# Redesigning a nanobody against a Streptomyces SRPBCC family protein

Target sequence: MWETTKTAETTAAPQAVWSRYEDPTTWPSWNPELVAVDRQGPFATGTTGTVTNEGQPAMPFTLVSVDEGKGFTMETQPGGGLIAQSICSLTPLDNGGTLISHTMRLDGPPADQVGAAQGPAFAASLDKGVKELAELATR

Starting nanobody, numbered sequentially along the chain: QVQLQESGGGLVQAGGSLRLSCAASGSFSGYAVMTWYRQAPGKQREWVATMSSDGSAGYASSVEGRFTLSRDNAKNTVYLQMNSLKPEDTAVYYCNLIEWLSGYWGQGTQVTVSS

Here is the predicted structure of the unmutated complex.
Amino acid sequence: MWETTKTAETTAAPQAVWSRYEDPTTWPSWNPELVAVDRQGPFATGTTGTVTNEGQPAMPFTLVSVDEGKGFTMETQPGGGLIAQSICSLTPLDNGGTLISHTMRLDGPPADQVGAAQGPAFAASLDKGVKELAELATR
Amino acid sequence: QVQLQESGGGLVQAGGSLRLSCAASGSFSGYAVMTWYRQAPGKQREWVATMSSDGSAGYASSVEGRFTLSRDNAKNTVYLQMNSLKPEDTAVYYCNLIEWLSGYWGQGTQVTVSS
Repeated sequence: MWETTKTAETTAAPQAVWSRYEDPTTWPSWNPELVAVDRQGPFATGTTGTVTNEGQPAMPFTLVSVDEGKGFTMETQPGGGLIAQSICSLTPLDNGGTLISHTMRLDGPPADQVGAAQGPAFAASLDKGVKELAELATR
Repeated sequence: QVQLQESGGGLVQAGGSLRLSCAASGSFSGYAVMTWYRQAPGKQREWVATMSSDGSAGYASSVEGRFTLSRDNAKNTVYLQMNSLKPEDTAVYYCNLIEWLSGYWGQGTQVTVSS
């Protein structure tokens, strides 16, 4: 198992950040490599769809957990027995803002090798994305 | 747009050796991870070995010490040297490439180990 977590604070309230998770058309603006999301249903546990990264085929996902206003987990299986999870959570701050936490987790037989090879790029992309979401949520 | 082509399969007697190749074409990053899987008839696909672009490798316990990964970066090719082959190694061997959480599969190459 390999994972990395990046966080950012925003002055935006948790519901403002949550609304961007709910709207898949916003996802490319805070996911640097993502070009399309096609969610086939409500933003709820069990909903499936596809995500498409630049230059790659569309990949199926499942929302394995959605805790409205608080967090969600999206799971993909990129191949080779790899299981990838994007785990997003929101914590209210005393000032009315939000602490945004995004975790990428890899499991399955190749997870250690993929994490060793691609982990630094994943961490940089995740850090850029969480900071962009924190800024975009105030608009 | 990655395409993978496996080659090197065939019929071999137990105790023999084969070398499989997985050649990748198209556009992909230097971070791509190439993985070998195998599937015997009626069985689930099983992980065999993984080679990253930096040369690190991992092996399933069933093949460790007998199978060796290597790569030729100039040809974008990963090799699986299979020594001391056993009848239970009989399977279709598949190459898989994972890049930025997207996976690509080859068509497979048959390995048959006779007793």

All structures and outcomes here came from computer predictions, not laboratory measurements.

## Ser56Asn and Ile98Met

This mutant scored about level with the starting design, which remained the baseline. Nanobody position 56, in CDR2, merely went from grazing the target's Gln113 to grazing Ala116. In CDR3, methionine kept isoleucine's packing against target Leu82 and backbone hydrogen bond to Gln118, and also reached Pro78. Contacts shifted elsewhere too, without a net benefit.

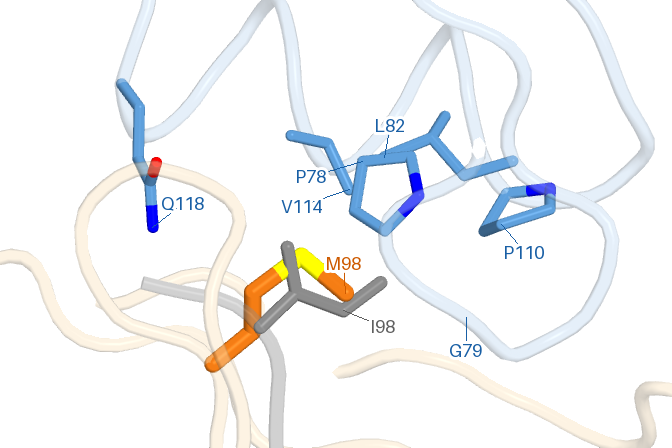
Ile98Met near target Pro78, Leu82 and Gln118, with the old side chain gray, the new one orange and target residues blue. Here and below, any dashes link polar atoms that lie close in one sampled model; only those that persist from model to model count as bonds in the text.

## Tyr31Ser and Trp100Gly

Predicted binding was essentially unchanged, and the baseline stayed. Serine in CDR1 lost tyrosine's packing on target Ala117, while glycine in CDR3 gave up tryptophan's contacts with target Glu33, Asn53, Ala121, Phe122 and Ser125. Both positions kept their backbone hydrogen bonds to Gln118. That anchoring, plus new packing by nanobody Ile98 on target Pro110 and Val114, may have cushioned the loss.

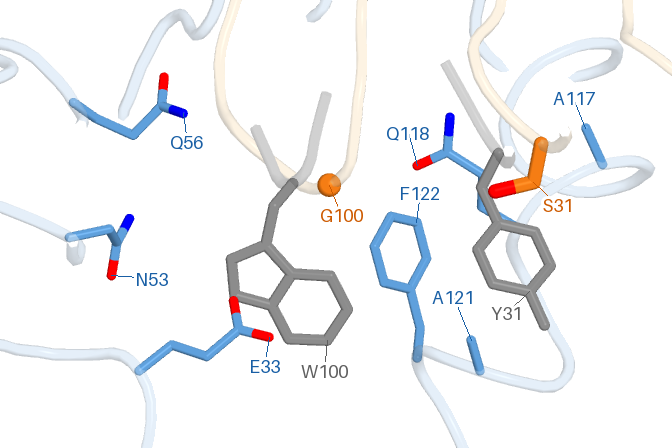
Trp100Gly and Tyr31Ser, with target Glu33, Ala117, Gln118 and Phe122.

## Ala57Thr and Trp100Gly

This pair was expected to make a weaker binder and was dropped. In the baseline, CDR2's Ala57 only brushed target Gln113, whereas Trp100 made broad contact. The mutant could not be placed reliably on the target. Losing the ring was a plausible cause, but the previous mutant had tolerated that, so the combination may have mattered.

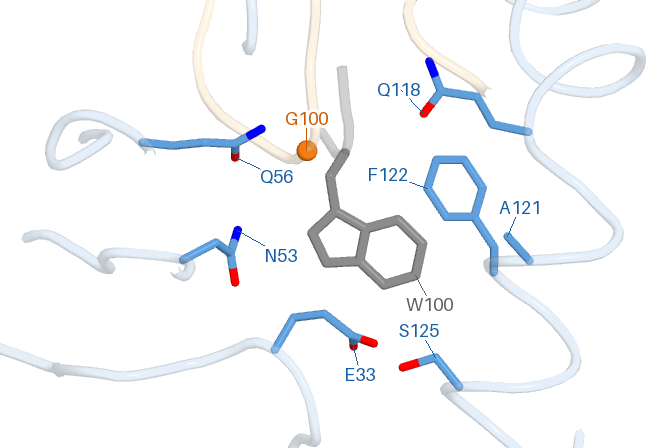
Trp100Gly overlaid on the baseline's pose, near target Glu33, Ala121 and Phe122.

## Glu99Asp

The modelled interaction got stronger, making this mutant the baseline. Aspartate kept the negative charge on a shorter side chain, and this CDR3 position formed the same backbone hydrogen bond to target Gln56 as before. The contacts did not explain the gain.

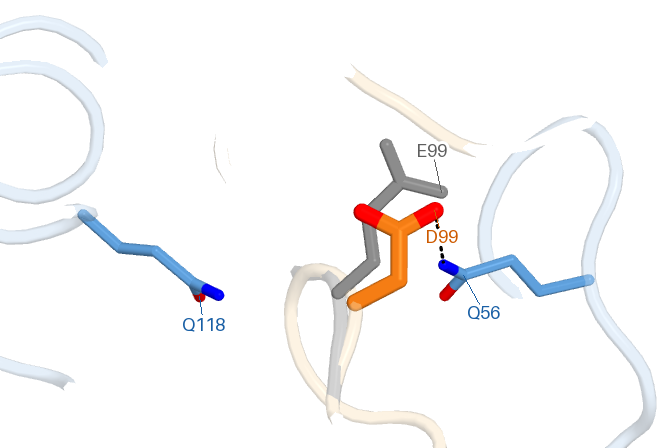
Glu99Asp beside target Gln56 and Gln118.

## Val33Trp and Trp100Leu

Together these changes were predicted to diminish binding sharply, and neither was kept. CDR1's Val33 had rested against target Val114, and Trp100 against the patch around Phe122. No trustworthy pose emerged for the mutant. Tryptophan may have crowded a valine-sized space, or leucine may have fitted the ring's site poorly; their effects could not be separated.

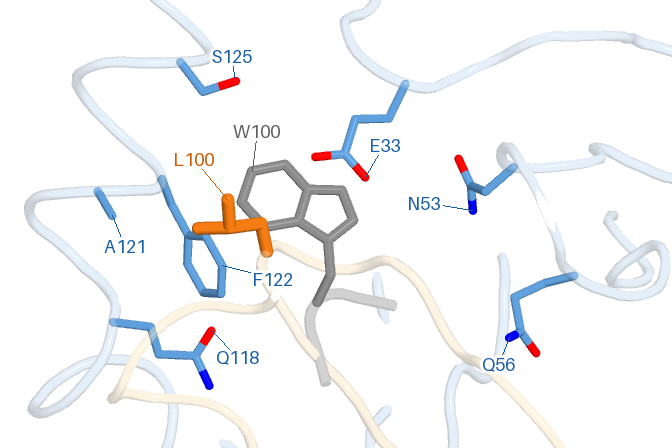
Trp100Leu among target Glu33, Ala121, Phe122 and Ser125.

## Asp54Asn and Ala57Thr

The score hardly moved, so the baseline held. In CDR2, Asn54 hydrogen-bonded to the backbone of target Ala116, which aspartate had only skimmed; an amide can donate such a bond where a carboxylate cannot. Thr57, like alanine, stayed at the fringe of target Gln113, suggesting that threonine alone did not account for the earlier setback.

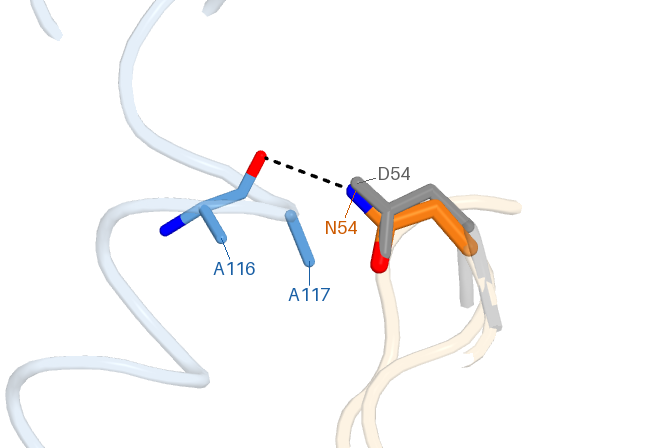
Asp54Asn next to target Ala116 and Ala117.

## Tyr31Thr and Gly103Ser

This mutant was superior by the score, and both changes were carried forward. Thr31 kept its backbone hydrogen bond to target Gln118 but packed on Ala117, where the baseline's tyrosine had leaned on Gln118.

In CDR3, Gly103 had made a backbone-to-backbone hydrogen bond with target Pro78. Serine instead nestled against Gly79 and hydrogen-bonded to the backbone of Gly80. A glycine-rich loop leaves its backbone accessible, which plausibly suited a small polar partner. Either change could have driven the gain, which came despite nanobody Asp99 losing its bond to target Gln56.

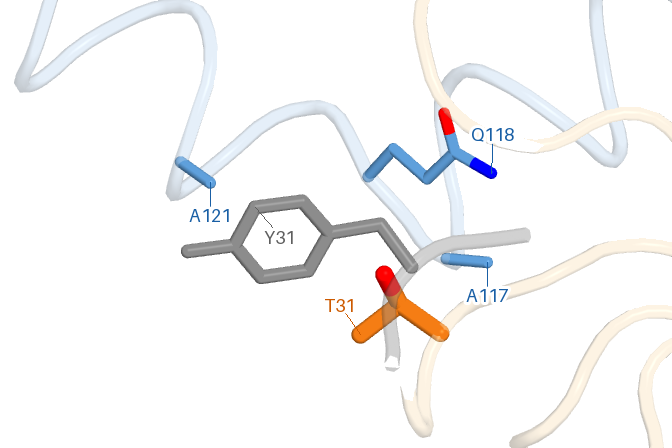
Tyr31Thr beside target Ala117, Gln118 and Ala121.

## Ser53Pro and Ser102Arg

The pair was predicted to boost binding and joined the baseline. CDR2's Ser53 had scarcely reached target Ala117, whereas proline packed against it, offering a compact nonpolar surface and perhaps stiffening the loop. In CDR3, Arg102 retained serine's hydrogen bond to target Gln56 and also laid its longer side chain against that residue. Nanobody Leu101 gained contact with target Leu106 as well. Neither change could be credited alone.

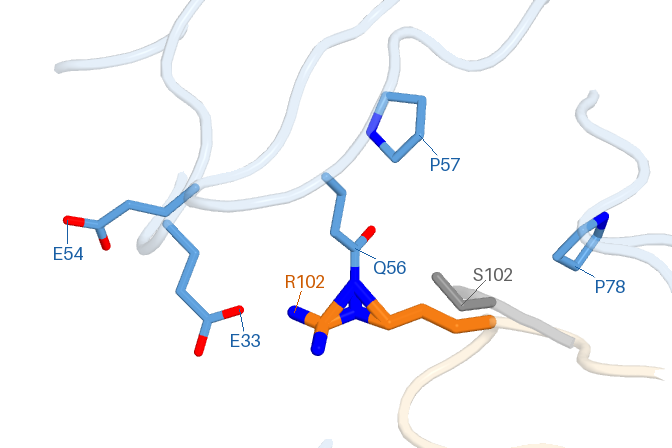
Ser102Arg near target Glu33, Glu54 and Gln56.

## Arg102Tyr

Tyrosine left the modelled interaction about as strong as before, and arginine was retained. The hydrogen bond moved from target Gln56 to target Asn53, while the ring packed against the target's Gln56, Pro57 and Met59. This site apparently accepted different large side chains that combined packing with hydrogen bonding, with no strict need for a positive charge.

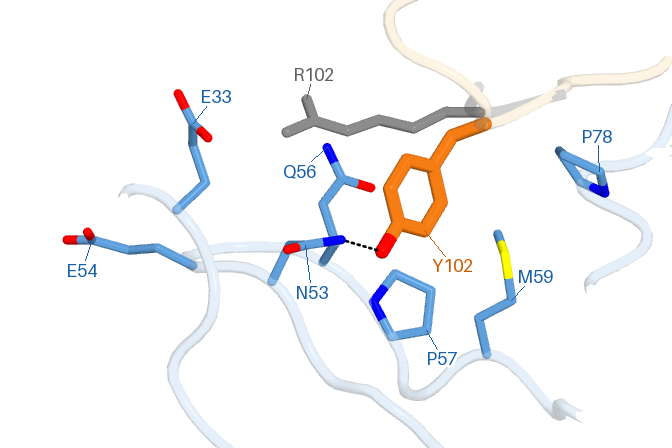
Arg102Tyr with target Asn53, Gln56, Pro57 and Met59.

## Ile98Met and Trp100Ser

This mutant was inferior by the score and was set aside. Methionine kept contact with target Leu82 but traded isoleucine's contacts with Gly80, Pro110 and Val114 for Pro78 and Gly79. Serine lost tryptophan's hydrogen bond to target Glu33 and its packing on Ala121 and Phe122. Both backbone bonds to Gln118 survived, though nanobody Ser103 lost its bond to target Gly80. Reduced nonpolar packing may have hurt, but neither change was isolated.

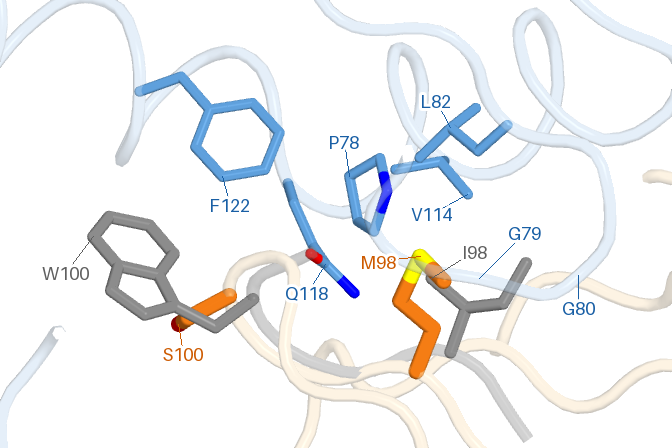
Ile98Met and Trp100Ser, with target Pro78, Leu82, Val114, Gln118 and Phe122.

## Gly58Arg

With this CDR2 change, the nanobody was expected to be a stronger binder, and it became the baseline. Glycine had offered target Gln113 almost nothing, while arginine packed against it. Nanobody Ser52 and Thr50 also gained hydrogen bonds to Gln113, the latter involving backbone, and Arg102 formed a salt bridge with target Glu33. The benefit may therefore have come partly from settling neighbouring residues into better positions.

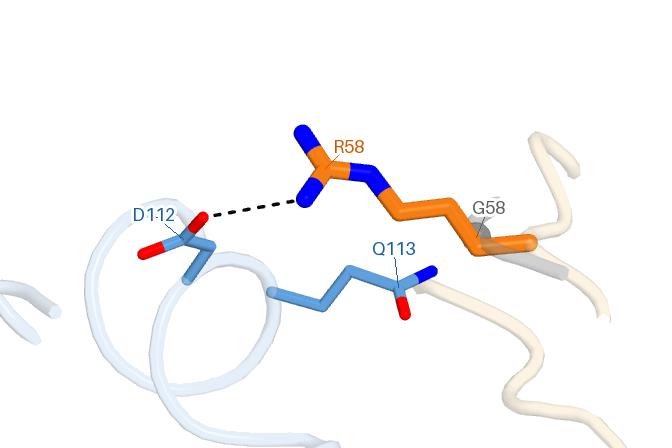
Gly58Arg alongside target Asp112 and Gln113.

## Ser52Arg

Here the modelled interaction got much weaker, so serine stayed. Arginine packed on target Gln113 and Ala116 but lost serine's hydrogen bond to Gln113. So close to the target helix, a short hydroxyl-bearing side chain probably fitted better than a long, charged one.

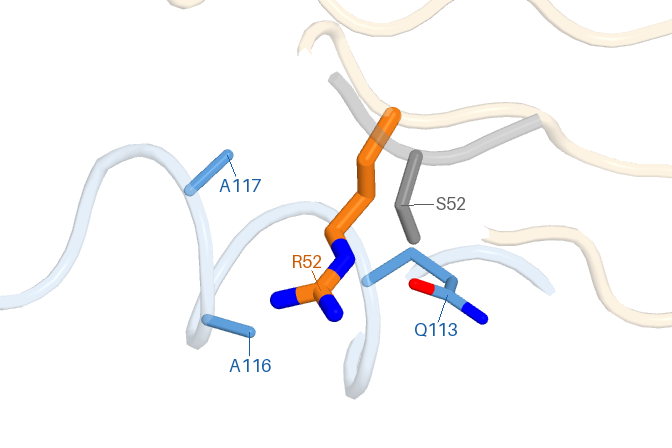
Ser52Arg near target Gln113, Ala116 and Ala117.

## Arg58Glu

Reversing the charge was predicted to diminish binding, and the baseline stood. Glutamate still packed on target Gln113, but the hydrogen bonds from nanobody Thr50 and Ser52 to that residue disappeared. Packing alone was evidently insufficient. Repulsion from nearby target Asp112 may have contributed, although arginine had shown no salt bridge to it.

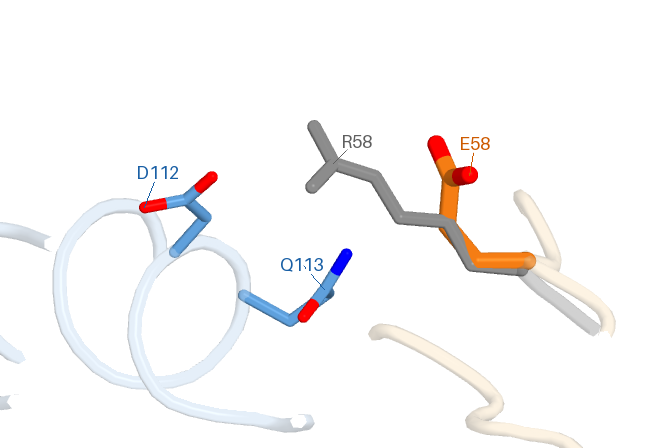
Arg58Glu beside target Asp112 and Gln113.

## Ser103Arg

This mutant was expected to be a far weaker binder and was discarded. Serine had sat against target Gly79 and bonded to the backbone of Gly80; with arginine, the pose became too uncertain to assign contacts. Since both glycine and serine had been accommodated, lack of room was a likely explanation.

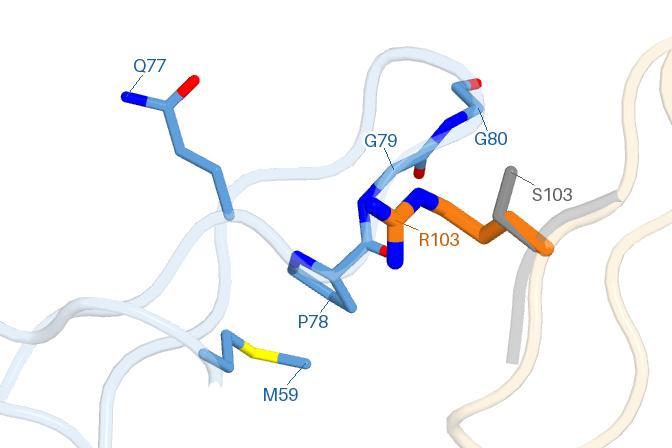
Ser103Arg superimposed on the baseline's pose, near target Pro78, Gly79 and Gly80.

## Pro53Arg

The modelled interaction weakened greatly, and proline was kept. Where proline had packed on target Ala117, arginine found no consistent partner, and neighbouring nanobody Ser52 lost its hydrogen bond to target Gln113. A long, flexible, charged side chain seemed poorly matched to this small nonpolar spot.

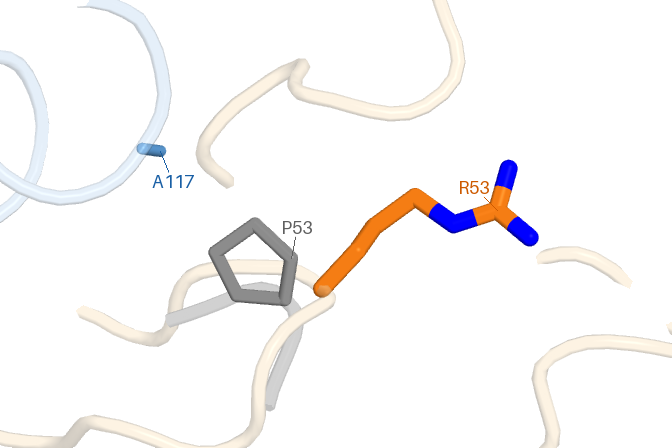
Pro53Arg next to target Ala117.

## Ser56Tyr

The score was much the same, leaving the baseline in place. Nanobody position 56 went from brushing target Gln113 to making a backbone hydrogen bond with it. With serine, asparagine and tyrosine all tolerated, this position appeared peripheral.

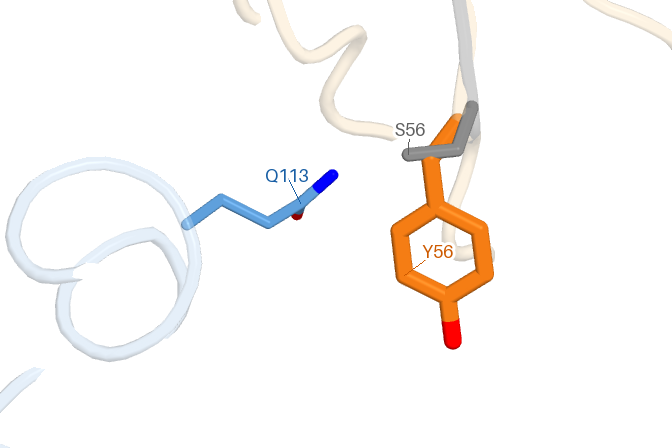
Ser56Tyr near target Gln113.

## The final design

The best design overall was the baseline established by Gly58Arg, which also carried Tyr31Thr, Ser53Pro, Glu99Asp, Ser102Arg and Gly103Ser. It was far superior to the starting nanobody by the score, and its interface was predicted with confidence.

Final sequence: QVQLQESGGGLVQAGGSLRLSCAASGSFSGTAVMTWYRQAPGKQREWVATMSPDGSARYASSVEGRFTLSRDNAKNTVYLQMNSLKPEDTAVYYCNLIDWLRSYWGQGTQVTVSS

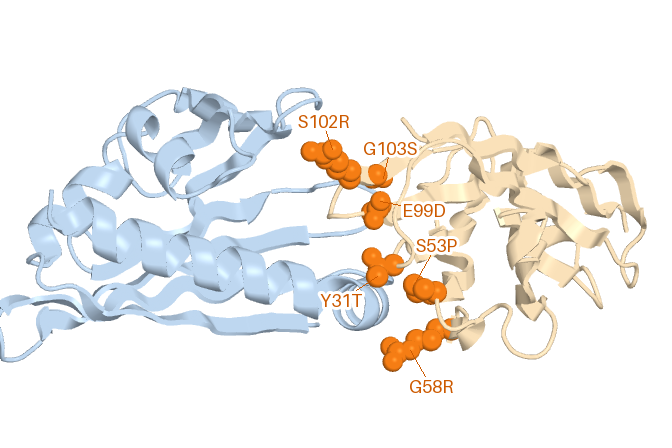
The final complex, with the target pale blue, the nanobody pale orange and side chains that differ from the start as orange spheres.

## What this target wants from a binder

The predictions favored a nonpolar CDR3 core: nanobody Ile98 against target Leu82, Pro110 and Val114, Trp100 against Ala121 and Phe122, and Leu101 against Met104, Leu106 and Phe122. Nanobody positions 31, 98 and 100 anchored target Gln118 through backbone hydrogen bonds. Keeping Trp100 looked safer, although one mutant tolerated its removal.

Along the target's Gln113 to Ala117 stretch, the preferred nanobody residues were compact ones at 31, 33 and 53, a hydrogen-bonding serine at 52 alongside Thr50, and arginine at 58. Near target Gln56, position 102 accepted arginine or tyrosine, while aspartate beat glutamate at 99 for unclear reasons. The target's Gly79 and Gly80 suited a small polar residue at 103, flanked by framework Tyr37 and Trp105.

The predictions argued against arginine at nanobody positions 52, 53 and 103, glutamate at 58 and, less certainly, bulk at 33. Changes at the outlying positions 54, 56 and 57 offered no evident gain.